The starting design was a 68-residue minibinder, two helices joined by a loop, lying against a largely helical face of a DUF4939 domain-containing protein from Phellinidium pouzarii.

Target sequence: MSTPAPIGEARISKPNNFDGDKGYAHHFLSSCEAYLSLNEQVYNTDKRKIIFVLSFMLEKAAGDWATNCTTIALAPNPITNTPTSFGTWQNFVNNFRNTFITTNDSADA

Starting binder sequence: SLSEEEKKEAKKELEELYESQYRFSKLAEKIKGIMEKVDPGSPLVIEAIAFLNEVLAATAKRIKEVDN

The two are predicted to dock like this:
Amino acid sequence: MSTPAPIGEARISKPNNFDGDKGYAHHFLSSCEAYLSLNEQVYNTDKRKIIFVLSFMLEKAAGDWATNCTTIALAPNPITNTPTSFGTWQNFVNNFRNTFITTNDSADA
Amino acid sequence: SLSEEEKKEAKKELEELYESQYRFSKLAEKIKGIMEKVDPGSPLVIEAIAFLNEVLAATAKRIKEVDN
């Protein structure tokens, strides 16, 4: 389990594709995190981790969200004339959670 | 001389490798389409495409190894 292959990815189950169903969002993210943790030799930058997750988000609400994230990352900011980036892994994960996972409703019901 | 279990594992791994190849190819197409609209010379796009091509090459190599 803790001995990564010298070449290529470890053979563990990959996440299933995610289409935006909030009922499965937590499981999808947890599966991504597990896979990335065991394959750090390949996914050793935040950019690579984010691209890995985006590759499973091809359809429906997840696909639309992924296209928006990619568009923002690839477009230079015309006011500052600086390239944007995919950002940090932690910020990506936080944005994913805020969009698809509701951890605390503000209602006191 | 492979066992039936080893043949079954290889077939399953091969299917997963083809699915990964498809997913990364589709993402590369999406990135290229966005690049043409935004900034064709972006270093971020070049780096992202280079990584995706690296993953696709490793996937193709693994497919050949499993299929043999």

All structures and outcomes here were computed rather than measured, with each edit judged by its predicted interface.

The binder's first helix set Arg23 against target Ser55, Phe56 and Leu58, Leu27 against target Ile51, Leu54 and Ser55, and Ile34 against target Thr70, Thr71 and Leu74. From its second helix, Leu44 lay beside target Leu74, Phe51 and Leu52 met target Ile51, and Glu47 and Glu54 formed salt bridges with target Lys47 and Arg48.

## Round 1: position 23

Arg23→Val, in the first helix, ranked lower than the start. A short, branched valine probably could not span target Ser55, Phe56 and Leu58 as arginine had, though the variant's placement was too uncertain to show new contacts.

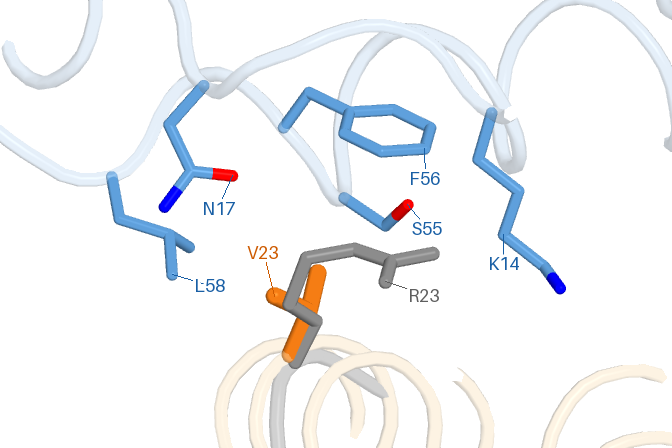
Arg23→Val laid onto the earlier pose, with the old side chain gray, the new one orange, and target Ser55, Phe56 and Leu58 blue. Only one of the repeated predictions is pictured each time, with dashes for its possible hydrogen bonds; only those that persist from model to model count as bonds in the text.

## Round 2: positions 23 and 34

Arg23→Trp/Ile34→Ser also ranked below the start. No reliable docking emerged. A rigid ring may have fitted poorly near target Phe56, or serine may have left target Leu74 uncovered, but the effects could not be separated.

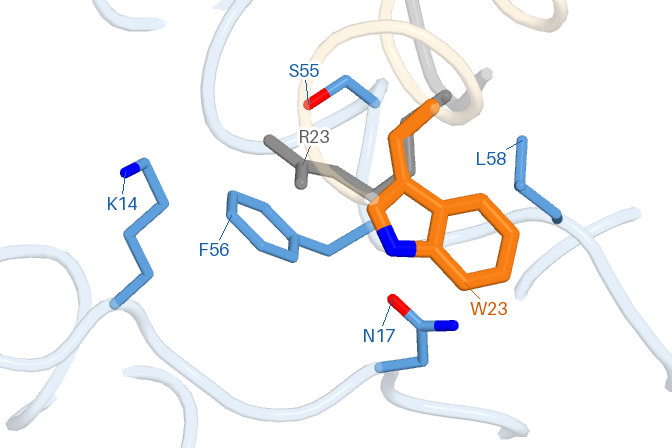
Arg23→Trp overlaid on the earlier pose, near target Ser55, Phe56 and Leu58.

## Round 3: position 55

Val55→Leu, in the second helix, ranked far higher and was carried forward. Valine had made no consistent contact, whereas leucine just reached target Glu9, Val42 and Tyr43, and binder Arg23 gained a hydrogen bond to target Ser55. The longer side chain may have improved the binder's seating, although such light contacts hardly explain so large a gain.

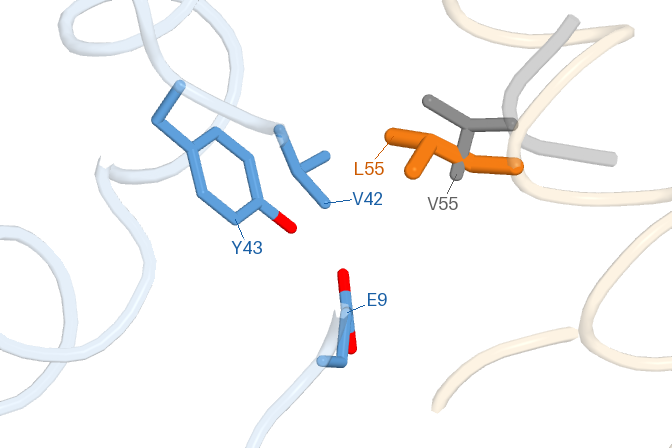
Val55→Leu beside target Glu9, Val42 and Tyr43.

## Round 4: position 23

Arg23→Thr ranked far lower than the best design so far. Threonine still touched target Ser55 and Phe56 but lost the hydrogen bond to that serine and the contact with target Leu58. Polarity without length was apparently not enough.

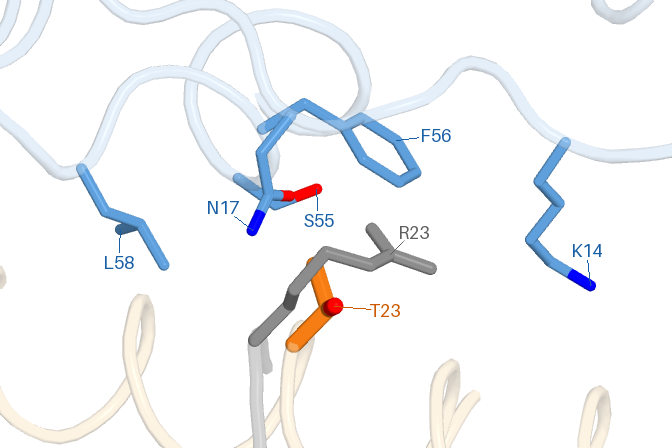
Arg23→Thr with target Ser55, Phe56 and Leu58.

## Round 5: position 23

With Arg23→Leu, the design ranked lower. Leucine kept target Phe56 and Leu58 but let go of target Ser55, and new contacts from binder Ser20, Tyr22 and Phe24 did not compensate. The position seemed to need both reach and a hydrogen-bonding tip, which arginine combines.

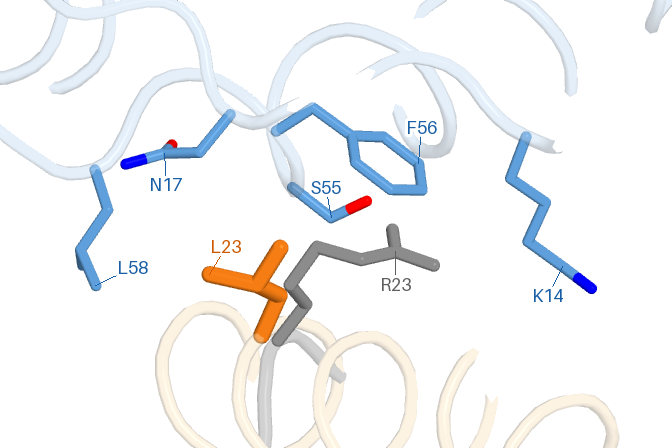
Arg23→Leu near target Ser55, Phe56 and Leu58.

## Round 6: position 42

Ser42→Glu, in the binder's loop, lowered the ranking. Serine had only grazed target Leu74 and Thr84, while glutamate lay against that threonine and hydrogen-bonded to it. These contacts do not explain the drop, and an added hydrogen bond was evidently no guarantee of improvement.

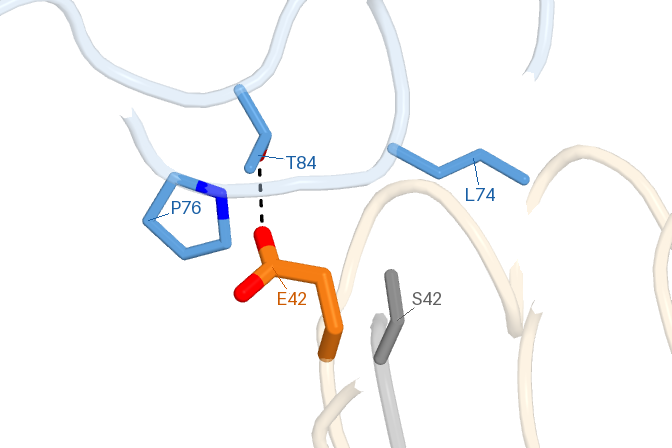
Ser42→Glu beside target Leu74, Pro76 and Thr84.

## Round 7: position 52

Leu52→Val sent the design far down the ranking. Leucine had rested against target Ile51, which valine scarcely reached. Binder Leu27 also lost target Leu54, and binder Leu44 lost target Ala73 and Phe86, suggesting that shortening this side chain loosened the fit of both helices.

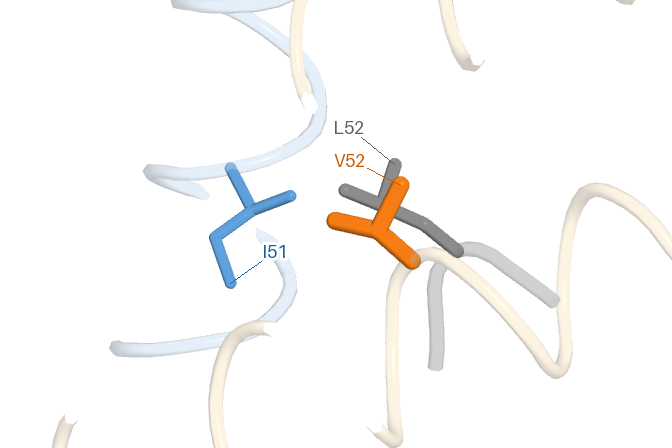
Leu52→Val next to target Ile51.

## Round 8: position 51

Phe51→Glu ranked far lower. The ring had lain among target Val42, Tyr43, Arg48 and Ile51. Glutamate touched target Lys47 and Ile51 and formed a salt bridge with target Arg48, but gave up the valine and tyrosine. A charge pair appeared to be a poor substitute for broad nonpolar contact.

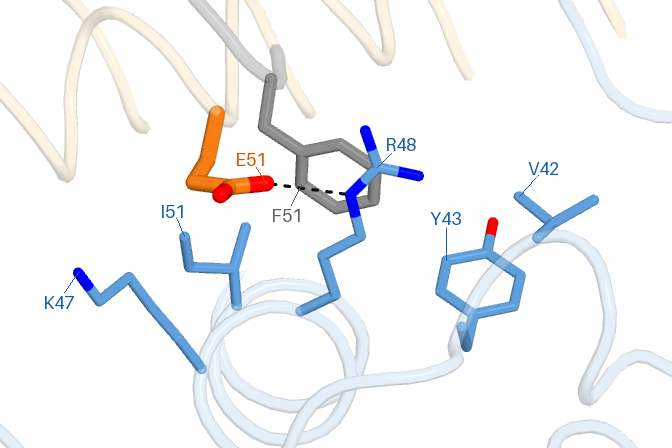
Phe51→Glu among target Val42, Tyr43, Lys47, Arg48 and Ile51.

## Round 9: position 39

The loop edit Asp39→Asn ranked higher and joined Leu55 in the best design so far. Aspartate had merely brushed target Leu74, whereas asparagine hydrogen-bonded to its backbone. An amide can donate to a backbone carbonyl and a carboxylate cannot, which plausibly explains the gain. Binder Arg62 also no longer sat close to the like-charged target Arg11.

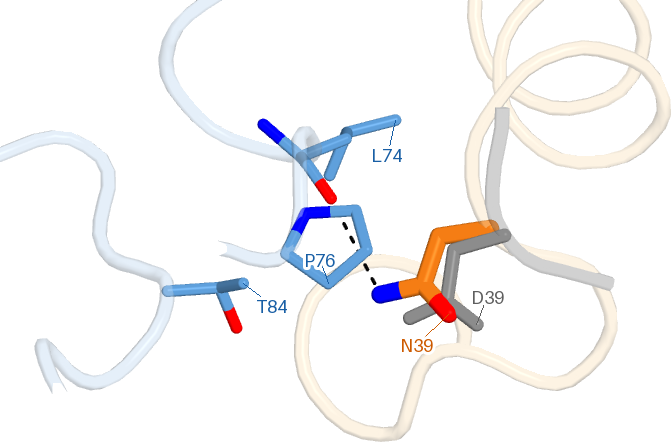
Asp39→Asn with target Leu74, Pro76 and Thr84.

## Round 10: positions 34 and 51

Together, Ile34→Asp/Phe51→Val ranked far lower. Aspartate hydrogen-bonded to target Thr67 but lost target Thr70, Thr71 and Leu74, while valine failed to reach target Val42 and Tyr43. The binder shifted, and its Asn39 lost the backbone hydrogen bond. Both edits removed nonpolar surface, so either could have contributed.

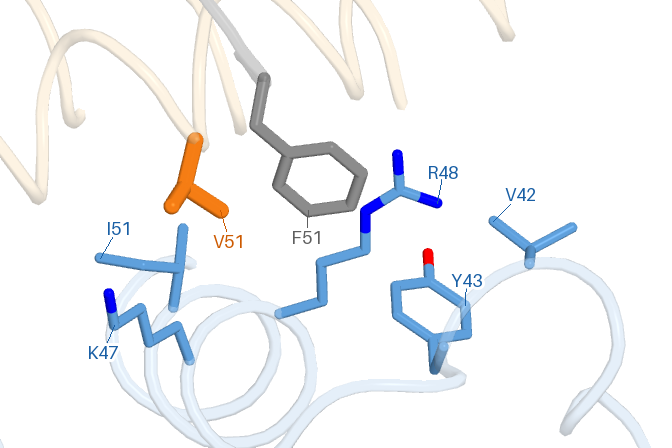
Phe51→Val among target Val42, Tyr43, Lys47, Arg48 and Ile51.

## Round 11: positions 51 and 55

Phe51→Gln/Leu55→Ala likewise fell far below the best design so far. Both original side chains had touched target Tyr43 from successive turns of the second helix. The variant could not be placed with confidence, so the loss of that hydrophobic patch is only a likely cause.

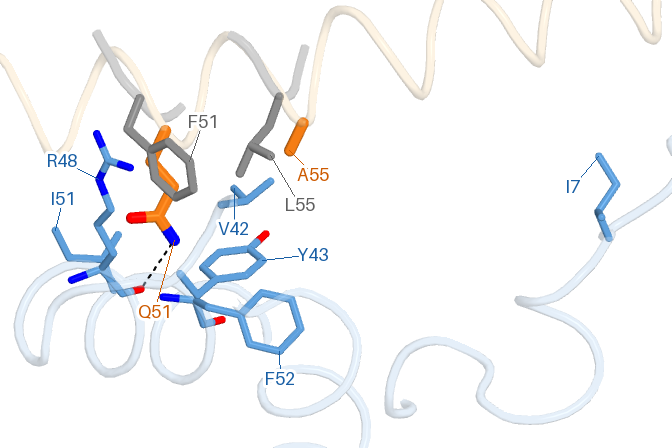
Phe51→Gln/Leu55→Ala near target Val42, Tyr43, Arg48 and Ile51.

## Round 12: position 67

Asp67→Glu left the ranking essentially unchanged and was not kept. Near the binder's C-terminus, neither residue made lasting contact with the target, and the charge stayed the same.

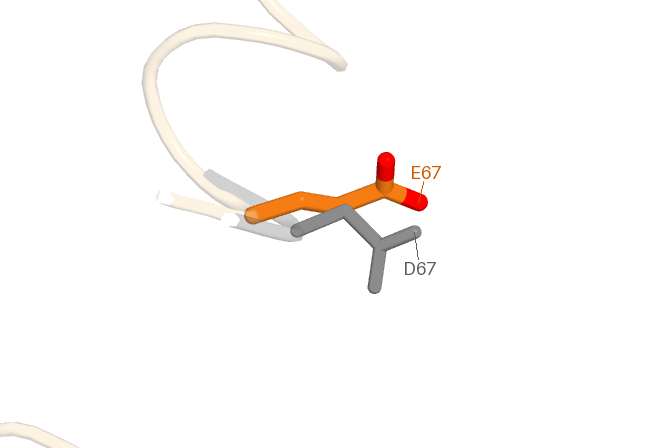
Asp67→Glu, with no target residue close enough to draw.

## Round 13: position 34

Ile34→Lys ranked far lower. Isoleucine had covered target Thr67, Thr70, Thr71 and Leu74, of which lysine retained only Thr67. Binder Met35 picked up target Thr71 and Leu74 without rescuing the design. This stretch of target helix seemed to prefer a compact hydrophobic partner, consistent with the paired edits that put serine or aspartate here.

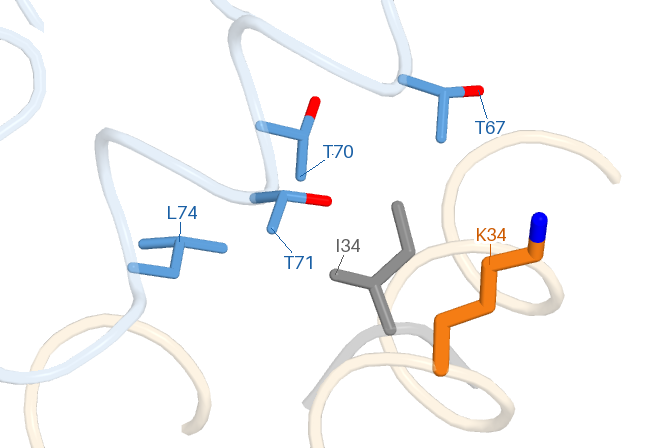
Ile34→Lys facing target Thr67, Thr70, Thr71 and Leu74.

## Round 14: positions 19 and 45

Glu19→Ala/Val45→Ala ranked higher, and both edits were carried forward. Binder position 19 had no stable contact before or after, and position 45 touched target Leu74 either way. Elsewhere, binder Lys26 regained a contact with target Leu58. Alanine's preference for helices may have helped, but the contacts explain little, and neither edit was tested alone.

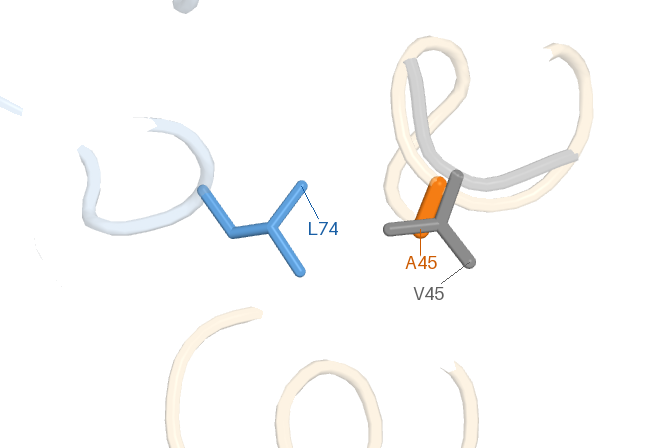
Val45→Ala beside target Leu74.

## Round 15: position 30

Lys30→Arg ranked about level with the best design so far, so lysine stayed. It had hydrogen-bonded from the first helix to target Thr67 and the backbone of target Gly63. Arginine instead lay against target Leu58 and bonded to its backbone, apparently an even trade.

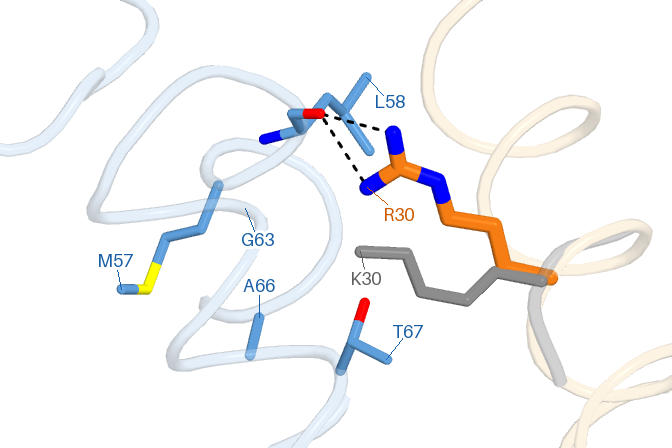
Lys30→Arg with target Leu58, Gly63 and Thr67.

## Round 16: positions 39 and 53

Asn39→His/Asn53→Glu made no real difference to the ranking and was set aside. Histidine, also a hydrogen-bond donor, preserved the bond to the backbone of target Leu74 and the contact with target Pro76. Binder position 53 did not consistently engage the target in either form.

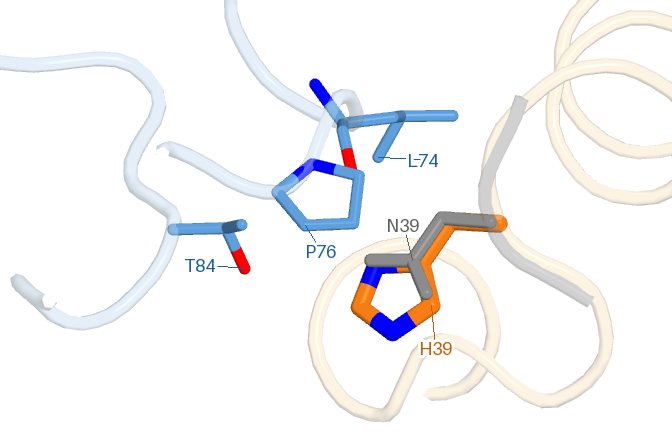
Asn39→His near target Leu74, Pro76 and Thr84.

## Round 17: positions 24 and 26

Phe24→Met/Lys26→Gln, both in the first helix, ranked about the same and was not adopted. Methionine lost the ring's contact with target Ser55, while glutamine stayed against target Leu58. Binder Arg23 lost its hydrogen bond to target Ser55 and came near the like-charged target Lys14, but binder Ser20 gained a bond to that lysine, perhaps offsetting the losses.

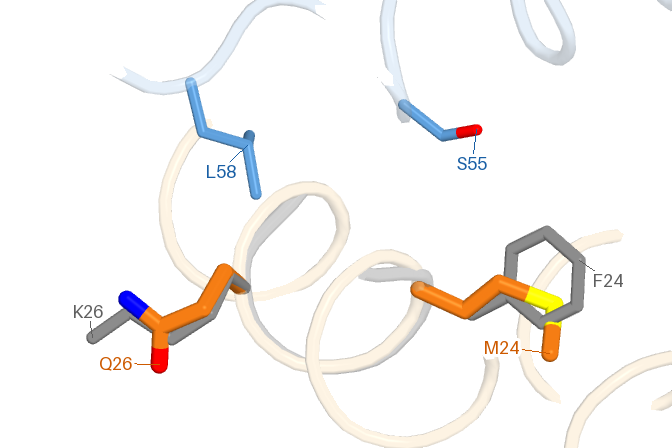
Phe24→Met/Lys26→Gln beside target Ser55 and Leu58.

## The best design and what the target favors

The best design overall came from round 14. It carried Glu19→Ala/Asp39→Asn/Val45→Ala/Val55→Leu, ranked far higher than the start, and had a confidently predicted interface.

Final binder sequence: SLSEEEKKEAKKELEELYASQYRFSKLAEKIKGIMEKVNPGSPLAIEAIAFLNELLAATAKRIKEVDN

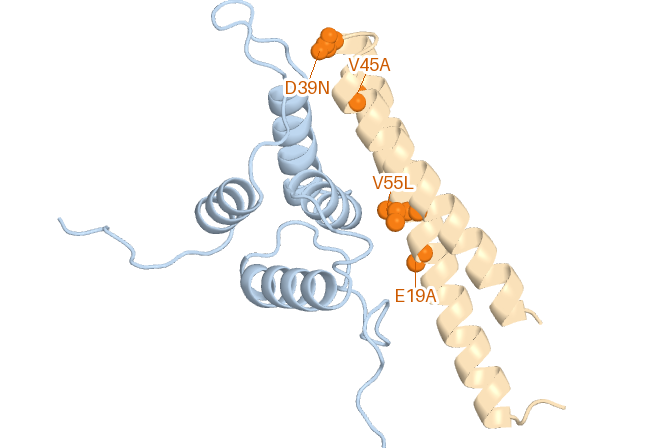
The whole final complex, with the target pale blue, the binder pale orange, and side chains that differ from the start as orange spheres.

The predictions favored hydrophobic side chains large enough to reach their partners: binder Ile34 along target Thr67 to Leu74, binder Phe51 and Leu52 around target Ile51, and binder Leu55 toward target Tyr43. Binder Leu27 and Leu44 extended this surface, and its Glu47 and Glu54 paired with target Lys47 and Arg48, though none of these was varied.

Among polar contacts, the predictions favored a long arginine at binder position 23, spanning target Ser55 to Leu58, and a donor such as asparagine at binder position 39 for the backbone of target Leu74. Binder position 30 accepted lysine or arginine, and alanines at 19 and 45 were favored as a pair. The binder edits predicted to be worth avoiding were shorter side chains at 23 or 52, glutamate at 42, and charge at 34 or 51, even when it brought a new hydrogen bond or salt bridge.